Reading a predicted interface on YiaD: substitutions in a helical minibinder

The target is YiaD, a bacterial inner membrane lipoprotein, and the binder is a 65-residue helical minibinder.

Target sequence: MKYVRMMGLLWCTLVPAVSLAQTEKVLRAEEINERVLVDLLAPAPARTKSRSINVTRDESSLAPAKPAAASLLITFETNSAGLTPNGKQSLDVVGRALNSEKLVPFRFAIEGHSDPRGGEEYNRQLSQSRAESVVGYLSQNHQIDRSRLKPVGKGPSQLLNPVRPEAPENRRVTIRRLDE
Starting binder, the first reference: QKKLSKKAYRHDKRVLFRILRRLYDDPNALEPELVRHIFEYFRDRFGKKEFKRLLKEFRREMAAE

This is the structural model for those sequences.
């Protein structure tokens, strides 16, 4: 009975698990702005969330906690950790956001992600070097204290689009708030 | 190193005073818990004595306006 009844529910939990509300939006260069970054990375106000949402809608109680992450298409030179001019422009927006009152007291992981083309070891090393280049740029050009930023190379270990591993959204930089 | 470089000090002071000015203009501009995090962060960055001195400096600047 439990498993027979669960065939419909199992389809809902197994098949849509990959697509379950965890579709992380990847910001292209023209979508990167200070307000969006602050909204994605800042802690949600607990009073506002518990007061207005819980009183008015059941859907708000099902909404996941704010993900506290932003994925960005930061451009680098081919097979390099070197930032292009467009990559630097995007990071200038990030730097301003990280110096805002809503983000300045917090720390963040800077995660490099790649597609699986090439080798896993090569991509892990390259994504680590890219994350370090981002941290270096932010520290040097926006005076972000390096202790606020933890560079992490993920290589292809966390594909955002596993159905199309070479898709551009898999080659991204994710900024993730550290809550410690 | 525990002490800020001259460049880091000027930057951190500028950011702190910008936030203090916003709170001076509107005491409810930021959530109280966020304000606590901000003050803890800058107290840690400047050290306790320097942080208190900077707060006094800000108050003097506001009184002169």
């Amino acid at each position: 009975m439990k498993y027979v009844r669960m065939m419909g529910l199992l389809w809902c939990t197994l098949v849509p698990a990959v697509s379950l509300a965890q579709t992380e939006k990847v910001l292209r260069a023209e979508e990167i702005n200070e307000r969006v970054l602050v909204d994605l990375l800042a802690p949600a106000p607990a009073r506002t969330k518990s007061r207005s949402i819980n009183v008015t809608r059941d859907e708000s109680s099902l909404a996941p906690a704010k993900p506290a992450a932003a994925s960005l298409l930061i451009t680098f030179e081919t097979n390099s950790a070197g930032l292009t001019p467009n990559g630097k422009q995007s990071l200038d927006v990030v730097g301003r956001a990280l110096n805002s009152e809503k983000l300045v007291p917090f720390r963040f992981a800077i995660e490099g992600h790649s597609d699986p083309r090439g080798g896993e070891e090569y991509n892990r090393q390259l994504s680590q070097s890219r994350a370090e280049s981002v941290v270096g740029y932010l520290s040097q050009n926006h005076q972000i204290d390096r202790s606020r930023l933890k560079p992490v190379g993920k290589g292809p270990s966390q594909l955002l689009n596993p159905v199309r591993p070479e898709a551009p959204e898999n080659r991204r930089v994710t900024i993730r708030r550290l809550d410690e | 190193q525990k002490k800020l470089s001259k460049k880091a000090y000027r930057h951190d002071k500028r950011v702190l005073f910008r936030i203090l000015r916003r709170l001076y203009d509107d005491p409810n501009a930021l959530e109280p818990e966020l304000v606590r995090h901000i003050f803890e962060y800058f107290r840690d960055r400047f050290g306790k004595k320097e942080f208190k001195r900077l707060l006094k400096e800000f108050r003097r600047e506001m009184a002169a306006e």

Everything said here about structure and binding comes from computed models of the complex and how favorable their interfaces look; nothing has been measured.

The modelled site centers on the target loop from S100 to F106, next to helix residue N99. It mixes charge (E101, K102) with nonpolar surface (V104, P105, F106). Around it lie P45 and A46, the polar Q143, the acidic D145 and the basic R148. In the starting model, binder helix 1 places K7 and H11 by Q143, H11 and R18 by N99, and I19 and R22 by E101. The loop after it sets L30 against E101 and E31 against P45. Helix 2 covers V104 to F106 with L34, H37, I38, Y41 and F42, while R45 pairs with D145.

Each mutant below is built on the reference, the best design so far. Try to guess each answer before reading it.

1. How does the reference respond to I19D+L34Q, one substitution in helix 1 and one in helix 2?
Prediction: the pair is computed to be strongly unfavorable, and the reference stands. I19 lies against the target's E101, and L34 against K102 and F106. The mutant has no reliably modelled placement, so its new contacts are unknown. A likely factor is that D19 brings a negative charge towards the acidic E101.

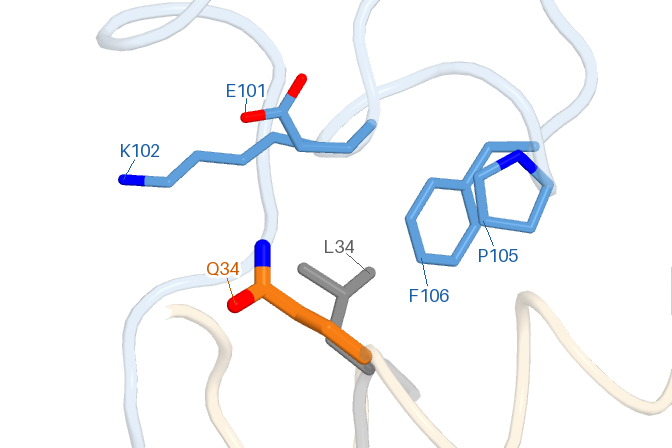
L34Q near target residues E101, K102, P105 and F106, with the old side chain gray, the new one orange, the target blue, and the mutant laid onto the earlier pose. Here and below, any dashes link polar atoms that lie close in one sampled model; some don't hold up in repeat predictions, and the text doesn't count them.

2. What does E31K+F42Y do, with one substitution in the interhelical loop and one in helix 2?
Prediction: the modelled interaction gets much weaker, so the reference is kept. E31 rests on P45 of the target and F42 on V104. The model does not settle on a trustworthy pose for the mutant. Tyrosine's added hydroxyl may suit nonpolar V104 less well than plain phenylalanine, but the effect of E31K cannot be separated from it.

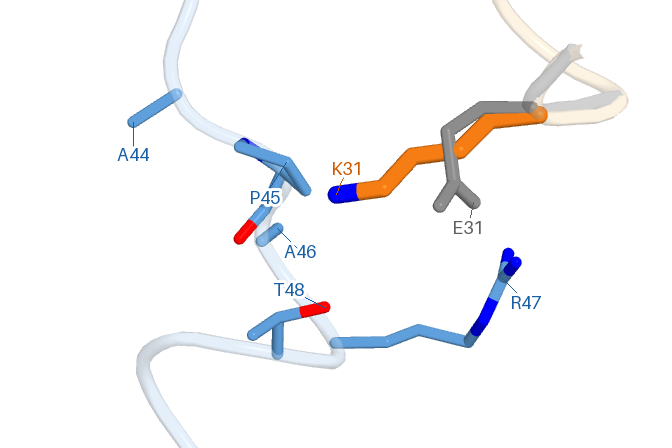
E31K beside target residues A44, P45, A46, R47 and T48, with the mutant laid onto the earlier pose.

3. Is K7F+H11Y+L34I, with two aromatic residues in helix 1 and a reshaped side chain in helix 2, more or less likely to bind?
Prediction: far less likely, by the model, and the reference does not change. K7 and H11 both sit on Q143, H11 also hydrogen-bonds to N99, and L34 covers K102 and F106. No dependable pose replaces these contacts. Phenylalanine probably suits polar Q143 less well than lysine does, though the three substitutions are not tested apart.

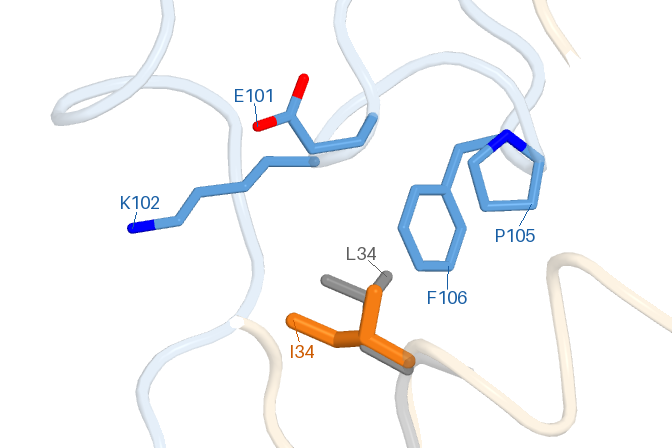
L34I near target residues E101, K102, P105 and F106, with the mutant laid onto the earlier pose.

4. What follows from R18Q+R22M, which removes two positive charges from helix 1?
Prediction: affinity decreases sharply in the model, and the mutant is set aside. The R18 side chain hydrogen-bonds to the backbone of N99, and R22 forms a salt bridge with E101. The mutant's own pose is too uncertain to read. The loss of charge is a plausible cause, since uncharged methionine cannot pair with E101.

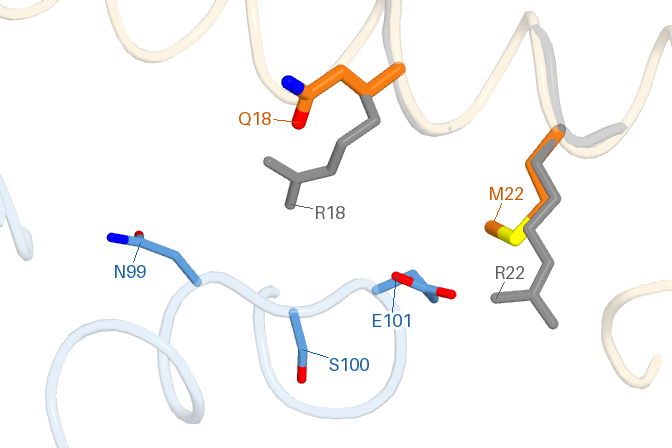
R18Q and R22M near target residues N99, S100 and E101, with the mutant laid onto the earlier pose.

5. How does V15L+H37R fare, with a longer nonpolar side chain in helix 1 and arginine for histidine in helix 2?
Prediction: the pair is computed to be favorable, by a clear margin, and becomes the new reference. V15 only grazes N99 and V104, whereas L15 sits firmly against both. R37 keeps the contacts of H37 with P105 and F106. Leucine's extra length may explain the fuller contact, but the gain belongs to the pair.

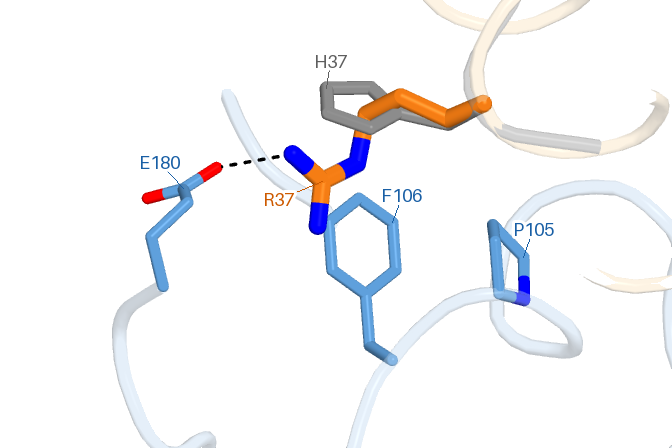
H37R near target residues P105, F106 and E180.

6. What is the effect of L30F+E31D+F42I, two substitutions in the loop and one in helix 2?
Prediction: the modelled interaction becomes much weaker, and the reference holds. L30 lies on E101, E31 lightly touches P45 and A46, and F42 covers V104. With no confident arrangement for the mutant, the contacts do not show which substitution matters. E31D even keeps the negative charge, so charge loss cannot be the reason.

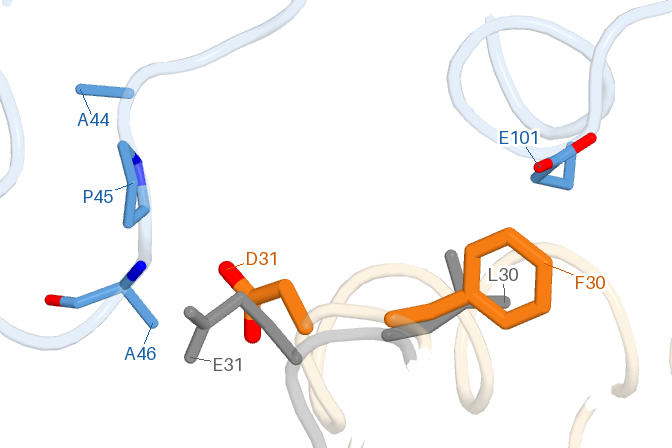
L30F and E31D near target residues A44, P45, A46 and E101, with the mutant laid onto the earlier pose.

7. What changes with I19A+F39K+E61K, which trims a helix 1 side chain and places lysines in helices 2 and 3?
Prediction: predicted affinity increases by a large margin, and this mutant becomes the reference. A19 makes only slight contact with E101, where I19 had a fuller one. Meanwhile R18 gains a salt bridge with E101, and L15 gives up V104 but keeps N99. Neither position 39 nor 61 has a steady target contact before or after. The new charge pairing may outweigh the lost nonpolar contact, though no single substitution can be credited.

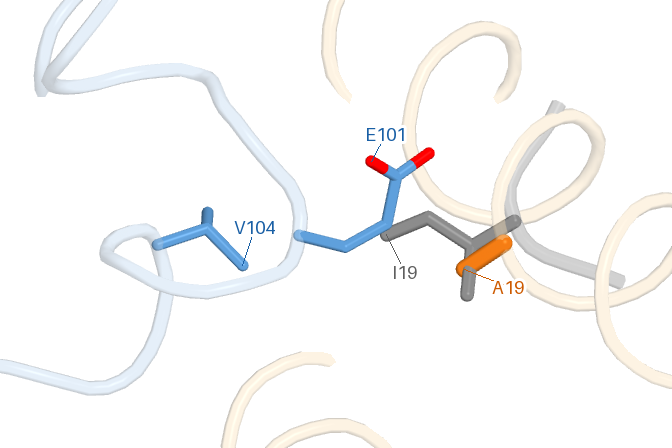
I19A near target residues E101 and V104.

8. Does the reference tolerate H11N+R18N+F42L, two substitutions in helix 1 and one in helix 2?
Prediction: it is computed to be highly unfavorable, so nothing is carried forward. H11 hydrogen-bonds to N99 and touches Q143, R18 reaches the N99 backbone and pairs with E101, and F42 lies on V104. The mutant's pose is unresolved. Asparagine is neutral, so N18 cannot keep the salt bridge, which is one likely contributor.

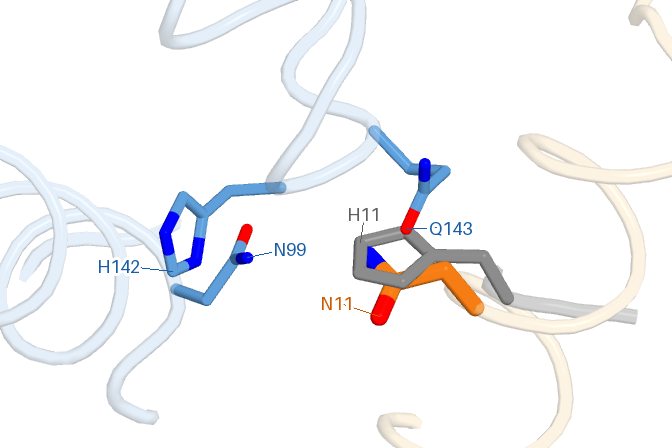
H11N near target residues N99, H142 and Q143.

9. What does K2L+I38V do, with one substitution near the start of the chain and a shorter side chain in helix 2?
Prediction: the mutant is less likely to bind, by the model; the drop is clear but not among the large ones, and the reference remains. Position 2 has no steady target contact either way. I38 touches E101 and P105, while V38 keeps only P105. L30 gains K102 as L34 loses P105. Valine's smaller size may account for the lost E101 contact.

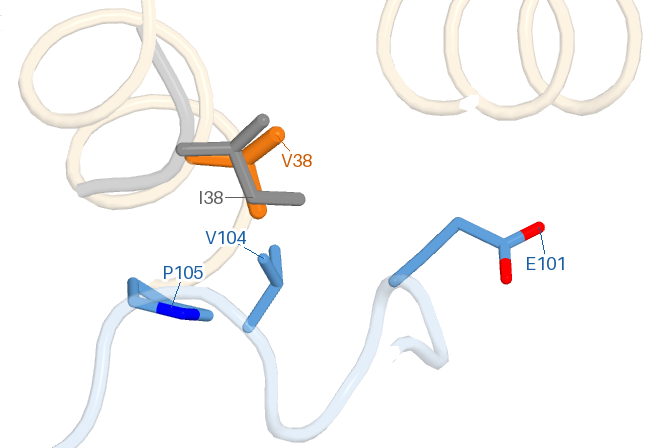
I38V near target residues E101, V104 and P105.

10. How does K7P+R37L behave, with proline inside helix 1 and a nonpolar side chain in helix 2?
Prediction: the modelled interaction weakens greatly, and the reference is unchanged. K7 meets Q143, and R37 lies along P105 and F106. No trustworthy pose emerges for the mutant. Proline tends to disrupt helices, which may be part of the trouble, but the share due to R37L stays open.

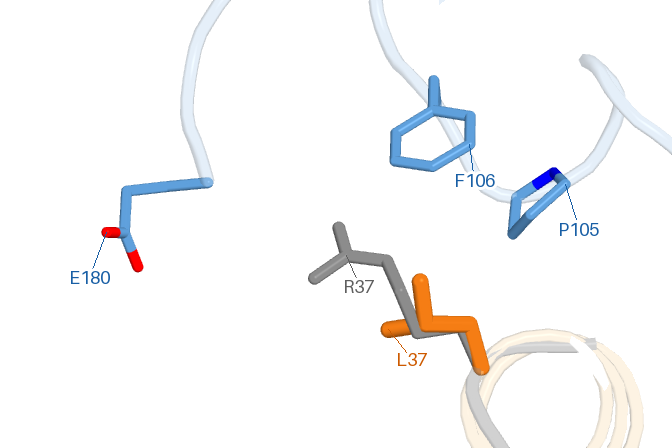
R37L near target residues P105, F106 and E180, with the mutant laid onto the earlier pose.

11. What happens with H11L+R37L+I38E, which makes two positions nonpolar and one acidic?
Prediction: predicted affinity falls heavily, and the mutant is dropped. H11 bonds to N99 and touches Q143, R37 covers P105 and F106, and I38 contacts E101 and P105. The model gives no clear replacement for these. E38 would probably be repelled by the target's E101, as both are negative.

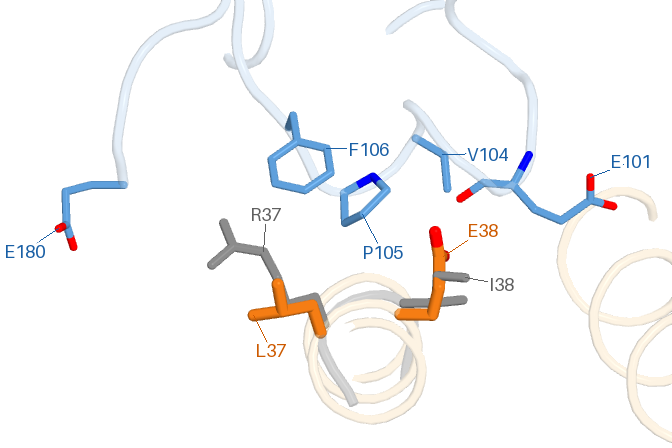
R37L and I38E near target residues E101, V104, P105, F106 and E180, with the mutant laid onto the earlier pose.

12. What do two smaller side chains do, in A19G+L34V?
Prediction: they are computed to be strongly unfavorable together, and the reference stays. G19 touches E101 as lightly as A19 does. L34 sits well against K102, P105 and F106, but V34 only brushes E101, K102 and P105. L30 gains K102, while H11 loses its hydrogen bond to N99. Valine is probably too short to fill leucine's place.

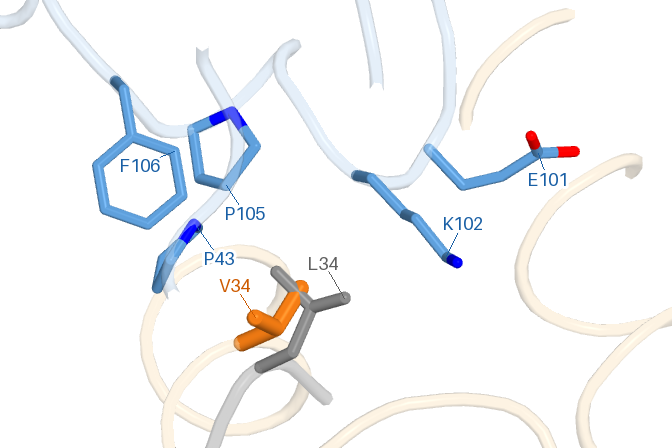
L34V near target residues P43, E101, K102, P105 and F106.

13. Is E31V+L34M, a neutral loop residue plus a more flexible side chain in helix 2, an improvement or a setback?
Prediction: a large setback in modelled binding, with the reference retained. V31 loses E31's contact with P45. M34 keeps K102, P105 and F106 and adds P43, and L30 gains K102. The lost loop contact is the only visible defect, so the contacts do not fully explain the size of the drop.

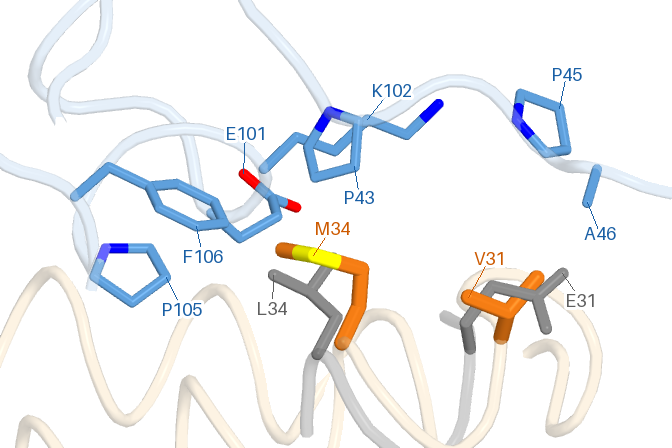
E31V and L34M near target residues P43, P45, A46, E101, K102, P105 and F106.

14. What results from L15F+R45A, an aromatic ring in helix 1 and a truncated side chain in helix 2?
Prediction: the mutant is much less likely to bind, by the model, and goes no further. L15 lies on N99, and R45 forms a salt bridge with D145. The new pose cannot be read with confidence. Alanine has no charge to offer D145, a probable part of the loss, while the effect of F15 remains unclear.

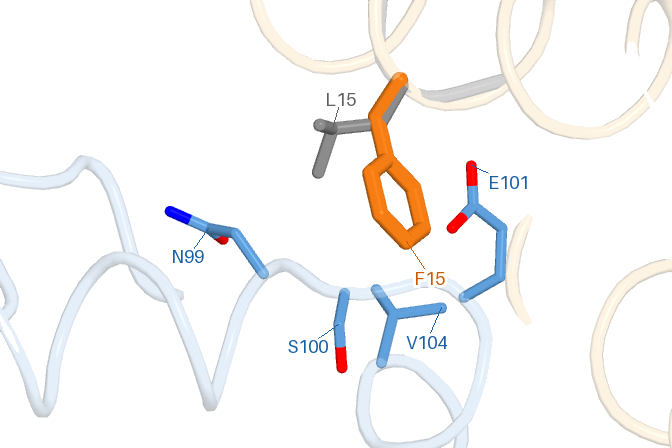
L15F near target residues N99, S100, E101 and V104, with the mutant laid onto the earlier pose.

15. What does Y41F+R45L do in helix 2, removing a hydroxyl and a positive charge?
Prediction: the modelled interaction gets far weaker, and the reference is kept. F41 holds V104 and P105 but loses Y41's contact with R148. L45 has no steady target contact, so the salt bridge to D145 is gone. L34 also leaves P105, L30 gains K102, and R22 comes close to the like-charged K102. The missing D145 pairing is a likely cause.

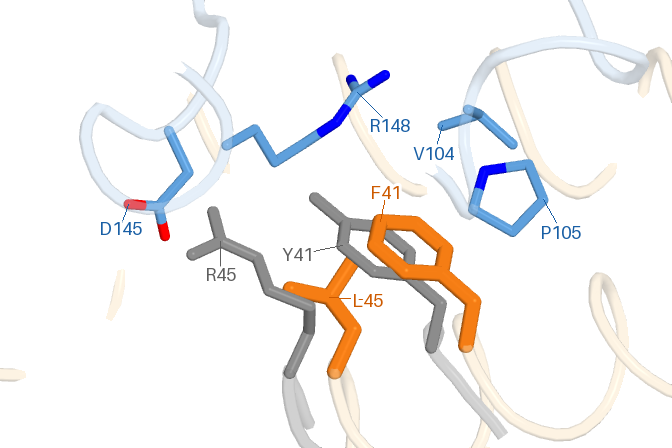
Y41F and R45L near target residues V104, P105, D145 and R148.

16. How does K7Y+A19F+Y41F perform, with two aromatic residues entering helix 1 and a hydroxyl leaving helix 2?
Prediction: it is computed to be very unfavorable, and the reference does not move. Y7 barely reaches Q143, which K7 contacts well. F19 sits more fully on E101 than A19 does, and F41 again loses R148. L30 moves from E101 to K102, and L34 loses P105. A nonpolar ring is probably a poor partner for charged E101, so more contact need not help.

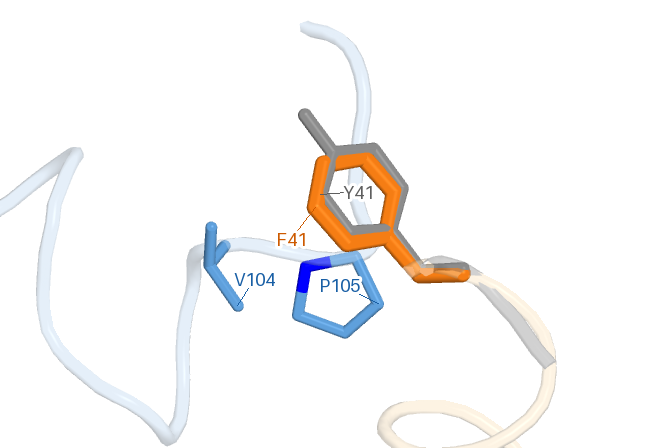
Y41F near target residues V104 and P105, with the old binder laid onto the new pose.

17. What is the outcome of E31W+L34K+I38R, a large aromatic residue in the loop and two positive charges in helix 2?
Prediction: predicted affinity decreases by a wide margin, leaving the reference in place. E31 touches P45, L34 covers K102, P105 and F106, and I38 meets E101 and P105. The mutant's placement is not dependable. K34 would probably be repelled by K102, which carries the same charge.

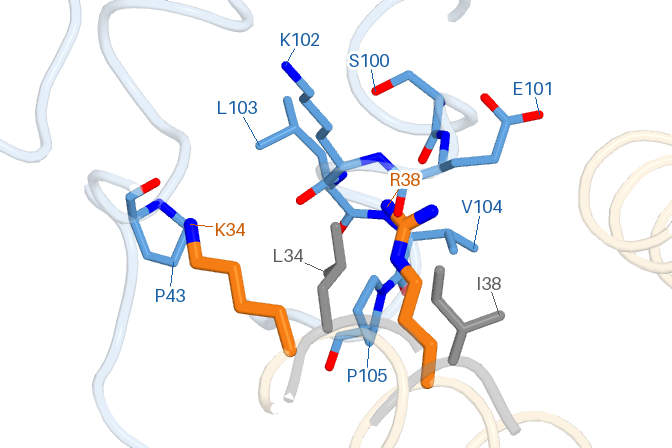
L34K and I38R near target residues P43, S100, E101, K102, L103, V104 and P105, with the mutant laid onto the earlier pose.

18. What does A19Y+E31Q+Y41I do, adding an aromatic ring in helix 1, removing one in helix 2 and neutralizing a loop residue?
Prediction: the mutant is far less likely to bind, by the model, and the reference is untouched. A19 grazes E101, E31 lies on P45, and Y41 spans V104, P105 and R148. No firm pose shows what replaces them. Isoleucine lacks tyrosine's ring and hydroxyl, a plausible loss at position 41, though the three changes are tied together.

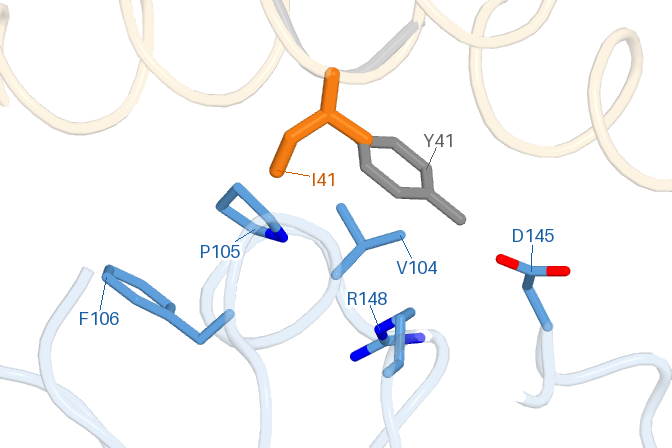
Y41I near target residues V104, P105, F106, D145 and R148, with the mutant laid onto the earlier pose.

The overall best by prediction is therefore the mutant from paragraph 7, which carries V15L+I19A+H37R+F39K+E61K relative to the start and is computed to be far more favorable than it.

Final binder sequence: QKKLSKKAYRHDKRLLFRALRRLYDDPNALEPELVRRIKEYFRDRFGKKEFKRLLKEFRRKMAAE

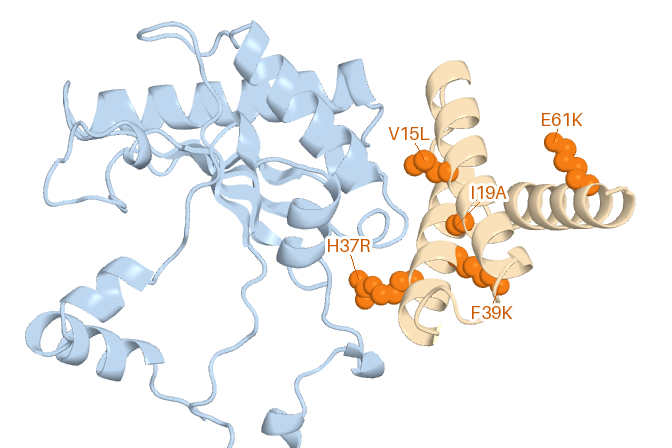
The whole final complex, with the target pale blue, the binder pale orange, and the side chains that differ from the start shown as orange spheres.

What does this target want from a binder? The predictions favor positive charge facing its acidic residues: R18 and R22 towards E101, and R45 towards D145. Every mutant that neutralizes one of these arginines scores much worse, though always alongside another substitution.

Over V104, P105 and F106, they favor the nonpolar and aromatic set of L34, I38, Y41 and F42. Shape seems to matter as well as polarity, since even close relatives at these positions appear only in weaker mutants. R37 also works on P105 and F106, and both mutants with leucine there fare badly, each with other changes present.

At the N99 and Q143 edge, the predictions favor K7 and H11, with leucine at 15 against N99. At position 19, small alanine belongs to the best design, while aspartate, glycine and the large aromatics all occur in weaker mutants. In the loop, L30 and E31 are best left alone on present evidence, although the reason at E31 is unclear.

The changes to avoid, on these predictions, are acidic residues near E101, lost partners for E101 or D145, and proline within helix 1. Because the substitutions are always made in groups, each of these lessons is a well-founded guess to test one residue at a time.